# Reshaping a nanobody's interface with a SPOR domain-containing protein

The starting design was a nanobody modelled against a SPOR domain-containing protein from Propionibacteriales.

Target sequence: MYDGAVILESLRVGTELGEIPLVVRKLSRYAMSTASADQPKVWSVLEFGVDDSRAEDLAKTLSEALDAPGWYADFHNDDEIFVVFPGRVFRYARGDSGARAEAQEFGRTLKIPEPQLDWTF

Starting nanobody: DVQLQASGGGSVQAGGSLRLSCVASQNIYDFRELGWYRQVPGSQRERVALISSGKTYYAGSVEGRFTISRDNAKNSIYLQMNNLKPEDSAVYYCRAYGIFAYWGQGTQVTVSS

A model of the two together, with the target as the first chain:
């Protein structure tokens, strides 16, 4: 099972994520001190699990649903990480600092604030 | 905000030992991941040791020599580093991760041959 988080405000208005089953782990709301001028100040965070067999489908679905330009979602298991940006999916082994740096650089091209480019290793 | 304070770095001869400590400003039981990372100037920060979901993970270069542990009562994370090598020289950072990541300020480890 992969575990991850998605910020509901990061999804385009009208998005429905009903086709791929998700295990709801936690729903929470946060006031965000690191939000950019173009991001809302309150984030609704869904922490979820997804079956191994559906992880790749979820990454594709999220890549199509994330609002441009400056959002991402991530999920991982013991072996691999998916980092998903609008129109782009990175999939790499856990602990691969080079691959992580490449995904971070892509996030910078989308003007995602540096404090937000700090997902799991 | 969560504050982490790392300590225990210093200079040591190759083959020596050091114990790093990291004290959190709140209960560390609440974090999903607790870890130690290191960085030399000009390189990416790399994972050294991690506690996640009751399992421990180590970089291959330190496995068998380093041990991560936690003490929930003291809100502390430790890294026991044995048989140190010059290539272990780096700034070591502790990290606590739940939804957001929090980092310590780092502690320098220098291993001379």
């Amino acid at each position: 099972m992969y575990d991850g988080a998605v910020i509901l405000e990061s999804l385009r208005v009208g998005t429905e994520l009903g086709e791929i089953p998700l295990v709801v782990r936690k729903l929470s709301r946060y006031a965000m001190s690191t939000a950019s001028a173009d991001q809302p100040k309150v984030w609704s965070v869904l922490e979820f699990g997804v079956d191994d067999s559906r992880a790749e489908d979820l990454a594709k679905t999220l890549s199509e649903a994330l609002d441009a330009p400056g959002w991402y979602a991530d999920f991982h298991n013991d072996d691999e990480i998916f980092v998903v940006f609008p129109g782009r999916v990175f999939r790499y082994a856990r602990g691969d600092s080079g691959a992580r740096a490449e995904a971070q650089e892509f996030g910078r091209t989308l003007k995602i604030p540096e404090p937000q480019l700090d997902w799991t290793f | 905000d969560v504050q982490l304070q790392a300590s225990g770095g210093g200079s040591v001869q190759a083959g020596g030992s050091l114990r790093l400590s990291c004290v959190a400003s709140q209960n560390i039981y609440d974090f999903r991941e607790l870890g130690w990372y290191r960085q030399v100037p000009g390189s990416q920060r790399e994972r050294v040791a991690l506690i996640s979901s009751g399992k421990t993970y180590y970089a291959g270069s330190v496995e068998g020599r380093f041990t991560i542990s936690r003490d929930n009562a003291k809100n502390s994370i430790y890294l026991q580093m044995n048989n140190l090598k010059p290539e272990d020289s780096a700034v070591y950072y502790c990290r606590a991760y739940g939804i957001f990541a929090y980092w310590g300020q780092g502690t320098q480890v220098t291993v001379s041959s």

Numbering runs sequentially along each chain and follows no antibody scheme. The nanobody's CDR3 lay against target Tyr30 and Met32 and, with framework residues Tyr37 and Trp103, against the target's tail, Asp118 to Phe121. CDR1 formed salt bridges with target Glu47 and Arg94, while CDR2 reached target Asp78. All structures and outcomes here were computed, and none was measured in a laboratory.

Each candidate was made from the best design so far, the incumbent, and compared with it.

## The target's tail and the surrounding charges

The first candidate changed binder serine 52 to phenylalanine and tyrosine 97 to phenylalanine. Ser52 had no steady contact, and Tyr97 rested against target Thr120. The pair was expected to weaken binding and was dropped. No reliable pose emerged, so the added bulk and the missing hydroxyl both remained possible causes.

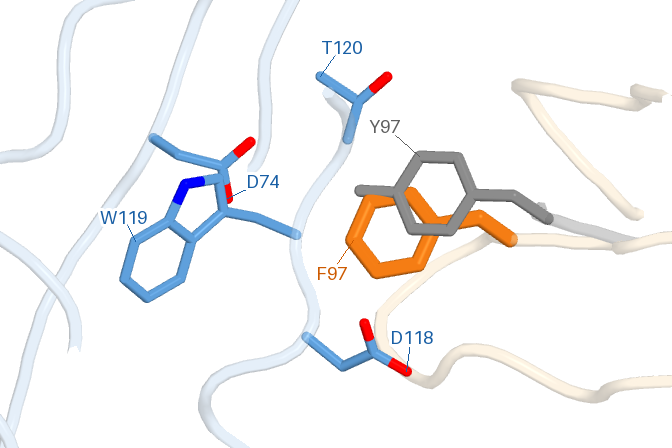
Tyrosine 97 to phenylalanine, with the old side chain in gray, the new one in orange and target Asp74, Asp118, Trp119 and Thr120 in blue. Each close-up shows one of several predicted models, with close polar atoms joined by dashes; the text counts only contacts that most of the models share.

Next, binder arginine 32, lysine 55 and tyrosine 97 each went to asparagine. Arg32 had paired with target Glu47 and Lys55 with target Asp78, while Tyr97 touched the tail. This candidate was predicted to grip far less firmly than the incumbent. It could not be placed with confidence, but removing positive charges opposite acidic residues plausibly contributed.

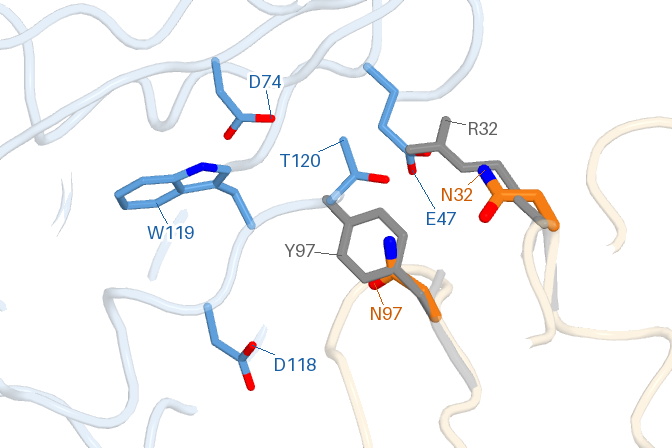
Arginine 32 and tyrosine 97 to asparagine, overlaid on the earlier pose near target Glu47, Asp74 and Thr120.

Another candidate combined tyrosine 57 to arginine with arginine 95 to leucine. Binder Tyr57 had hydrogen-bonded to target Asp78. Binder Arg95, although close to the target's positive Arg100, had engaged the tail through a salt bridge with Asp118, hydrogen bonds to the backbone of Asp118 and Trp119, and packing against Phe121. The predicted effect on affinity was detrimental. The pose was uncertain, though leucine's inability to make those polar contacts offered a likely reason.

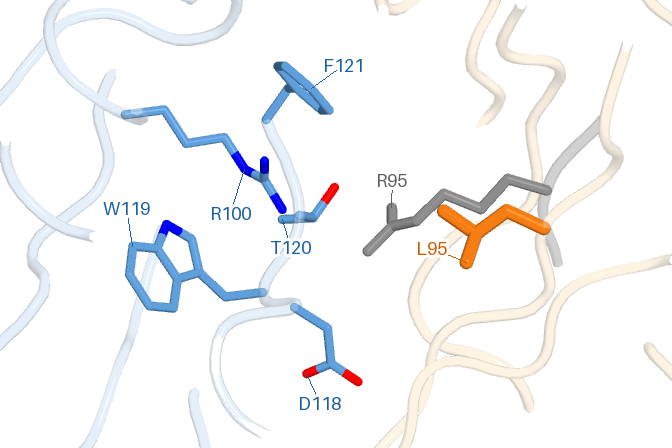
Arginine 95 to leucine beside target Arg100, Asp118, Trp119 and Phe121.

In CDR2, serine 52 to phenylalanine, serine 53 to aspartate and tyrosine 57 to glutamate came together. Only Tyr57 had held a steady partner, target Asp78. Binding was expected to weaken, and without a dependable pose the contacts could not say why.

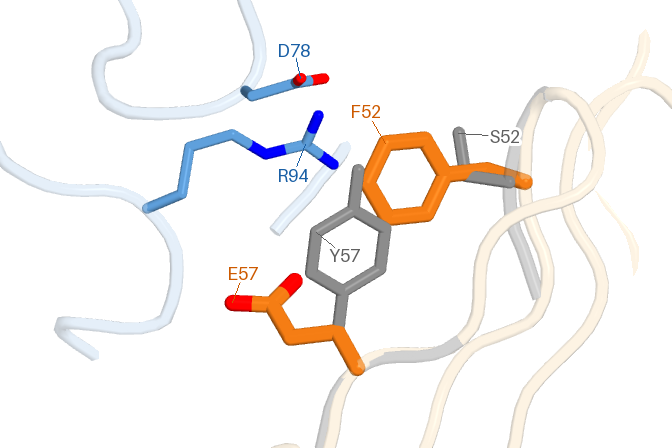
Tyrosine 57 to glutamate and serine 52 to phenylalanine, overlaid on the earlier pose near target Asp78 and Arg94.

Alanine 101 to threonine altered a single CDR3 residue that sat against target Asp118. The modelled grip was less firm than the incumbent's. New contacts could not be assigned, but the site may have had little room for a branched side chain.

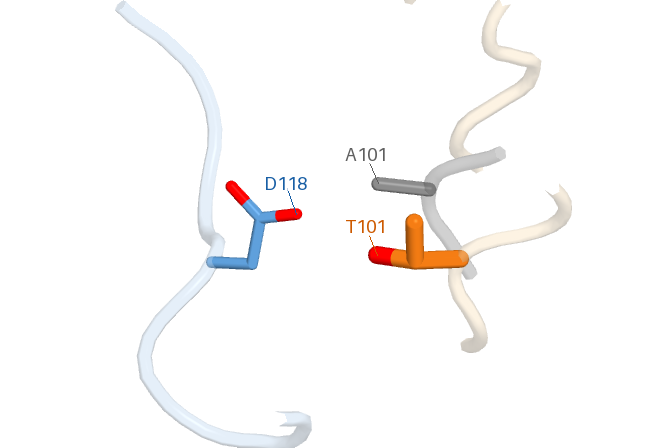
Alanine 101 to threonine beside target Asp118.

Arginine 32 to asparagine was then joined by glutamate 33 to tyrosine and tyrosine 97 to glutamine. Binder Arg32 and Glu33 had formed salt bridges with target Glu47 and Arg94 respectively, and both Glu33 and Tyr97 had touched target Thr120. The computed effect on affinity was strongly detrimental. No convincing pose resulted, perhaps because CDR1 had lost its charge pairing.

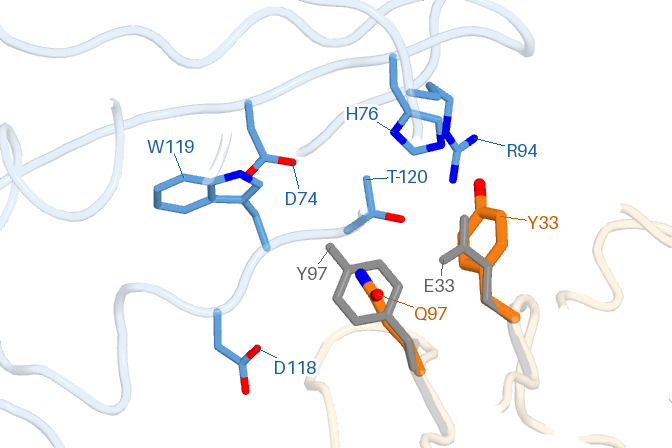
Glutamate 33 to tyrosine and tyrosine 97 to glutamine, overlaid on the earlier pose near target Asp74, Arg94 and Thr120.

## CDR3 between the tail and the hydrophobic patch

One candidate changed arginine 95 to glycine, tyrosine 97 to aspartate and phenylalanine 100 to serine. Binder Arg95 and Tyr97 had met the tail, and Phe100 had leaned on target Tyr30 and Met32. These replacements were expected to weaken binding greatly. The placement was unclear, but stripping large side chains and introducing glycine may have cost both contact surface and loop shape.

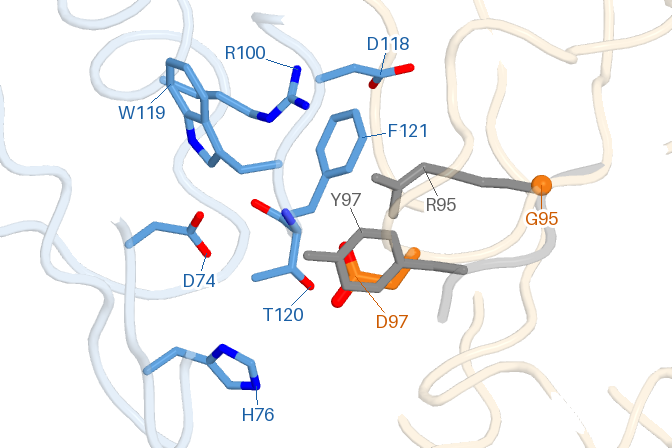
Arginine 95 to glycine and tyrosine 97 to aspartate, overlaid on the earlier pose near target Asp74 and Asp118 to Phe121.

The next carried arginine 32 to asparagine, arginine 95 to histidine and phenylalanine 100 to leucine, at positions that had touched the target's Glu47, tail and Tyr30–Met32 patch respectively. It was predicted to hold far less firmly and gave no trustworthy pose. Histidine, shorter and mostly neutral, may have been a poor substitute opposite target Asp118.

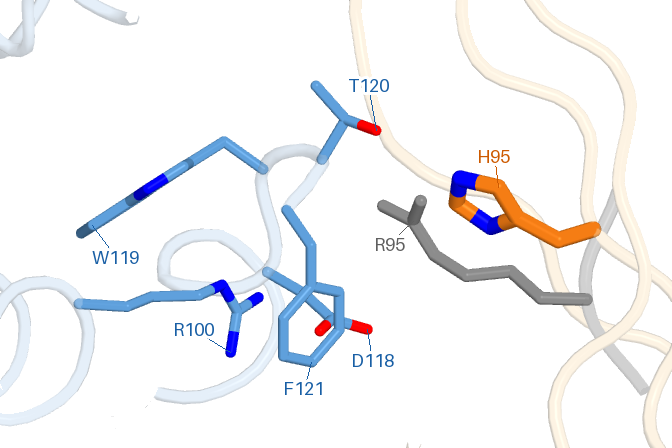
Arginine 95 to histidine beside target Arg100, Asp118, Trp119 and Phe121.

The same contacts were at stake with arginine 32 to tyrosine, arginine 95 to leucine and phenylalanine 100 to tyrosine. The predicted effect on affinity was strongly detrimental, and the pose was unresolved. Every candidate lacking binder Arg95 had fared worse, which suggested that it mattered, although it was never replaced alone. The starting design remained the incumbent.

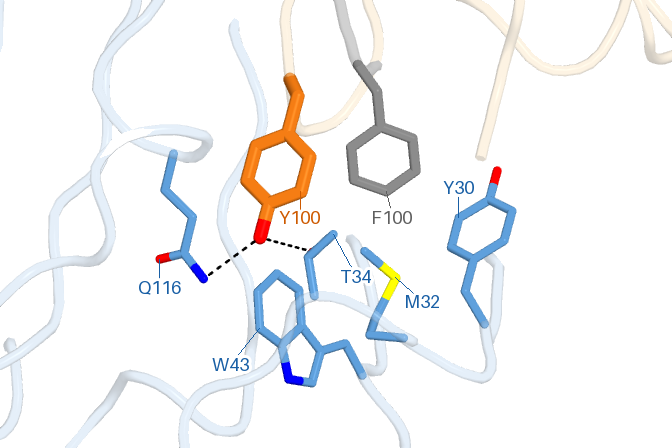
Phenylalanine 100 to tyrosine near target Tyr30, Met32, Trp43 and Gln116.

## CDR1 and CDR2 against the target's strands and Asp78 loop

Aspartate 30 to arginine, serine 52 to tryptophan and tyrosine 57 to glutamate were tried together. Binder Asp30 and Ser52 had lacked steady partners, while Tyr57 hydrogen-bonded to target Asp78. The combination was expected to improve binding greatly, and it became the incumbent.

Binder Trp52 now spread across target Asp3, His76, Asn77 and Asp78. Binder Glu57 formed a salt bridge with target Arg94 despite lying near the negative Asp78, and binder Arg30 and Tyr29 made backbone hydrogen bonds with target Lys26. The earlier salt bridges from binder Arg32, Glu33 and Arg95 disappeared, with Arg32 now lying against target Gly4 and Glu47. The broad tryptophan ring and the new CDR1 contacts plausibly settled the nanobody into a better fit. No replacement could take sole credit, and Glu57 had already appeared in a losing combination.

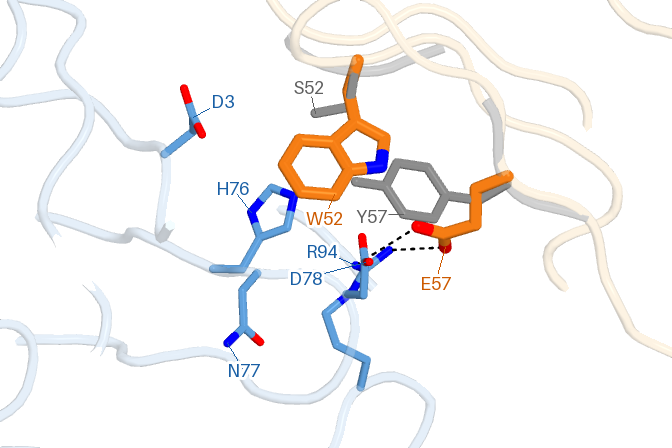
Serine 52 to tryptophan and tyrosine 57 to glutamate near target Asp3, His76, Asp78 and Arg94, with the earlier binder overlaid on the candidate's pose.

Arginine 32 to histidine followed on its own. In the new incumbent, this arginine lay against target Gly4, Ala5 and Glu47 and formed a salt bridge with target Asp74. The candidate was predicted to grip far less firmly. His32 kept only the contact with target Glu47, binder Trp52 and Lys55 lost their hold on target Asp78, and binder Glu33 lost a hydrogen bond to target His76. Arginine's reach and charge apparently supported contacts well beyond its own.

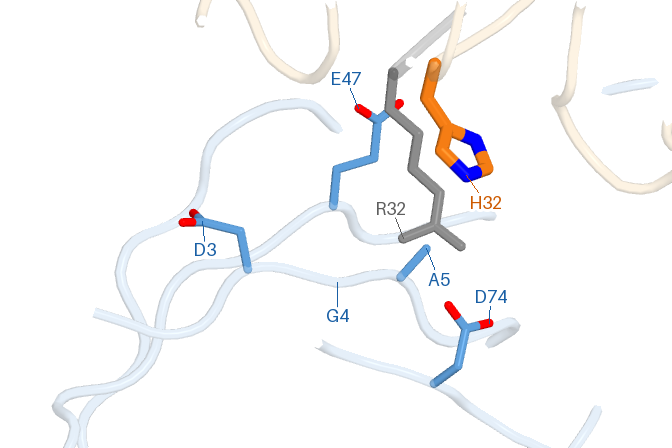
Arginine 32 to histidine among target Gly4, Ala5, Glu47 and Asp74.

The next candidate paired isoleucine 28 to leucine with leucine 50 to methionine. Binder Ile28 had no steady contact, and Leu50 only grazed target Arg94. The computed effect on affinity was beneficial, and both replacements were carried forward. Leu28 still had no partner, Met50 brushed target His76, Arg94 and Thr120, and binder Glu33 lost its hydrogen bond to target His76. These contacts did not clearly explain the gain.

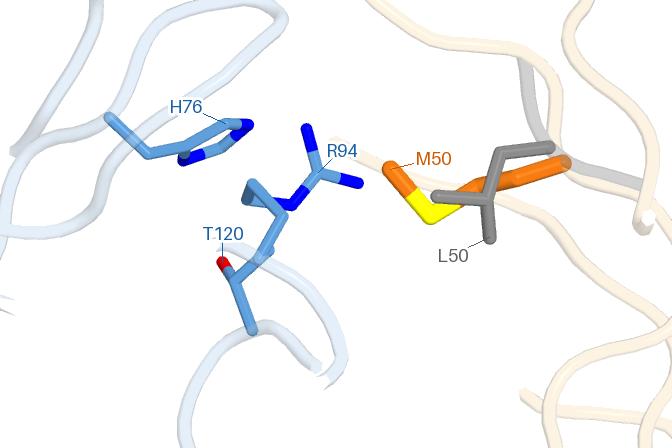
Leucine 50 to methionine near target His76, Arg94 and Thr120.

Then came arginine 30 to threonine, glutamate 33 to alanine and tyrosine 97 to isoleucine. Binder Arg30 had touched target Lys26 and Tyr30, and Glu33 had hydrogen-bonded to target Thr120. Binder Tyr97 by now hydrogen-bonded to target Asp74 and rested on target Trp119. Binding was expected to weaken greatly. No reliable pose was found, but the loss of hydrogen-bonding side chains at 33 and 97 was a plausible cause.

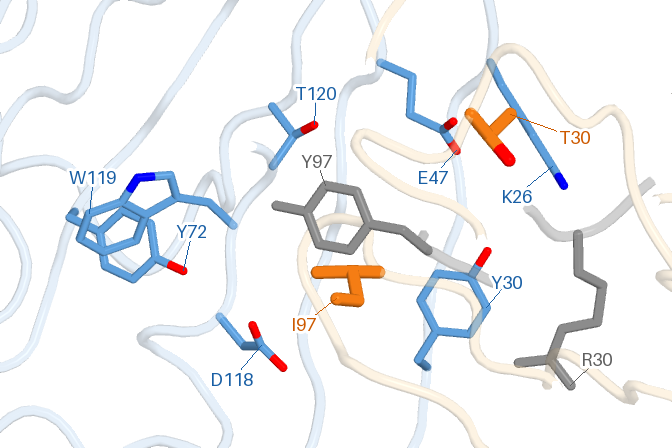
Tyrosine 97 to isoleucine and arginine 30 to threonine near target Lys26, Tyr30, Trp119 and Thr120.

Tryptophan 52 to arginine was combined with lysine 55 to arginine. The tryptophan had covered target Asp3 and His76 to Asp78, and the lysine had paired with Asp78. The modelled grip was far less firm than the incumbent's. Yet Arg55 kept the salt bridge, and Arg52 paired with target Asp3 and Asp78 and hydrogen-bonded to target His76. Arg52 also approached the target's positive Arg94, so repulsion and the missing ring may have outweighed these additions. Surface salt bridges often contribute little, because the charges must first shed water.

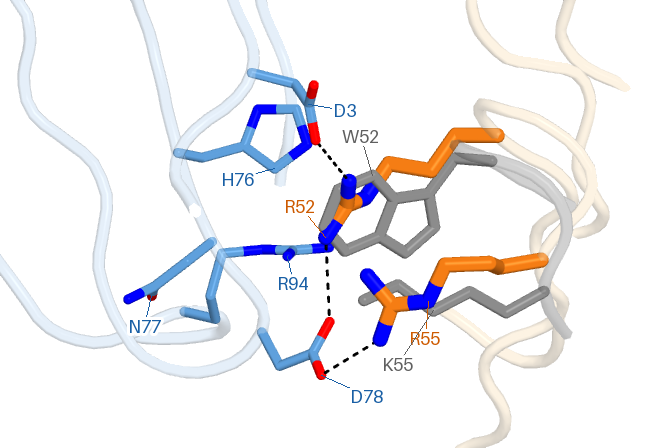
Tryptophan 52 and lysine 55 to arginine near target Asp3, His76, Asp78 and Arg94.

## The patch around target Trp43 and the polar rim

Glutamate 57 to alanine came with isoleucine 99 to phenylalanine. Binder Glu57 had paired with target Arg94, and Ile99 had nestled among target Tyr30, Met32, Trp43 and Val45. The predicted effect on affinity was strongly detrimental. Ala57 made no steady contact, Phe99 met target Ala5, Ile7, Trp43 and Val45, and binder Trp52 slipped off target Asp3 and Asn77. Either the lost charge or the larger ring could have disturbed the fit.

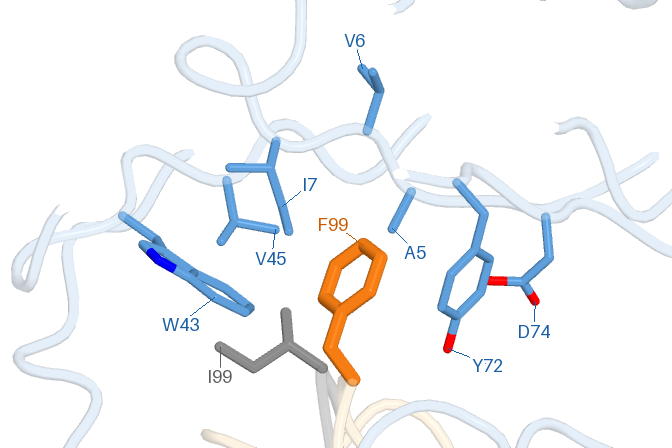
Isoleucine 99 to phenylalanine among target Ala5, Ile7, Trp43 and Val45.

Tyrosine 29 to serine changed a CDR1 residue that made a backbone hydrogen bond with target Lys26. It was expected to leave binding about as it was, and the incumbent stayed. Ser29 preserved the bond, and binder Ile99 picked up a contact with target Ile7. The aromatic side chain at 29 therefore seemed dispensable.

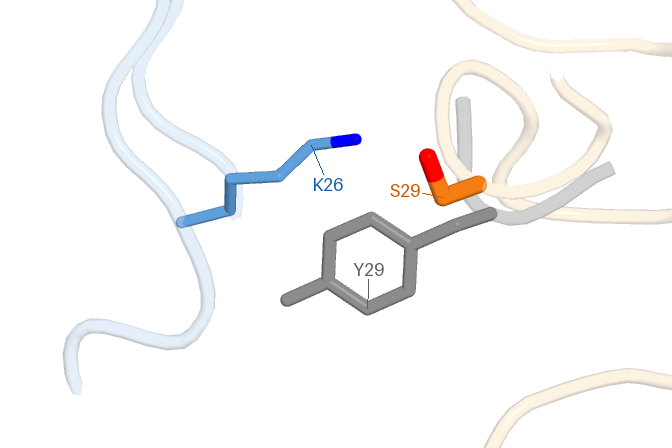
Tyrosine 29 to serine beside target Lys26.

Another candidate changed methionine 50 to glutamate, serine 53 to asparagine and isoleucine 99 to aspartate. Binder Met50 had skimmed target His76, Arg94 and Thr120, Ser53 had just reached target Asp3, and Ile99 had occupied the hydrophobic patch. The resulting binder was predicted to hold far less firmly. Glu50 gained a salt bridge with target Arg94 and Asn53 a hydrogen bond to target Asp3, but Asp99 touched only target Met32 and Trp43. Placing a charge against that nonpolar surface was the likeliest cost, though it was not tested alone.

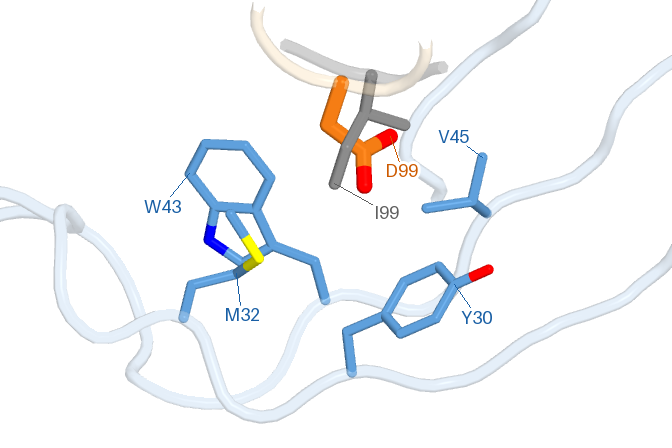
Isoleucine 99 to aspartate among target Tyr30, Met32, Trp43 and Val45.

Phenylalanine 100 to proline replaced a CDR3 ring that lay against target Met32, Trp43 and Gln116. The predicted effect on affinity was beneficial, and this candidate became the incumbent. Pro100 touched only target Gln116. Binder Ile99 left target Tyr30 and Met32 and reached target Tyr72, binder Tyr97 settled against target Asp74, and framework Gln44 lost a hydrogen bond to target Ser97. Proline restricts the backbone, so it may have favored a loop shape that seated its neighbors better.

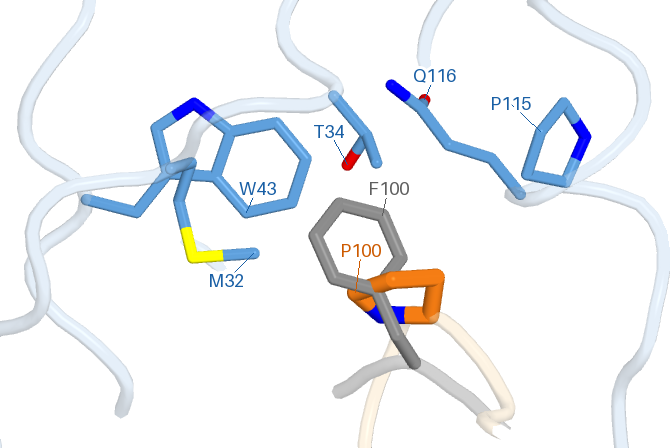
Phenylalanine 100 to proline near target Met32, Trp43, Pro115 and Gln116.

## The whole interface

The proline candidate was the best overall, with predicted binding far better than that of the start. It carried isoleucine 28 to leucine, aspartate 30 to arginine, leucine 50 to methionine, serine 52 to tryptophan, tyrosine 57 to glutamate and phenylalanine 100 to proline, and its interface was modelled with confidence.

Final nanobody: DVQLQASGGGSVQAGGSLRLSCVASQNLYRFRELGWYRQVPGSQRERVAMIWSGKTEYAGSVEGRFTISRDNAKNSIYLQMNNLKPEDSAVYYCRAYGIPAYWGQGTQVTVSS

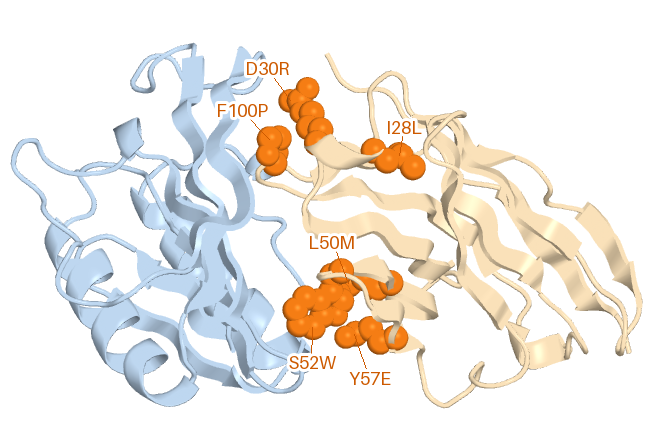
The final complex, with the target in pale blue, the binder in pale orange and side chains that differ from the start as orange spheres.

The clearest lessons came from single replacements. In the binder, the predictions favored a long, positive arginine at 32 reaching target Asp74, a small alanine at 101 against target Asp118, and proline over phenylalanine at 100. Position 29 accepted either tyrosine or serine.

Grouped replacements gave less certain guidance. In CDR2, the predictions favored a broad aromatic Trp52, a positive Lys55 opposite target Asp78 and a negative Glu57 opposite target Arg94. In CDR1 they favored Arg30 beside target Lys26 and Tyr30, and Glu33 bonded to target Thr120. In CDR3 they favored Arg95 and Tyr97, which combined hydrogen bonding with packing around the target's tail and Asp74, and an aliphatic Ile99 against target Trp43. Binder Leu28 and Met50 helped as a pair despite little direct contact.

The predictions disfavored designs that shortened the binder's arginines at 32 or 95, put a charge or a larger ring at 99, or traded nonpolar packing for extra salt bridges.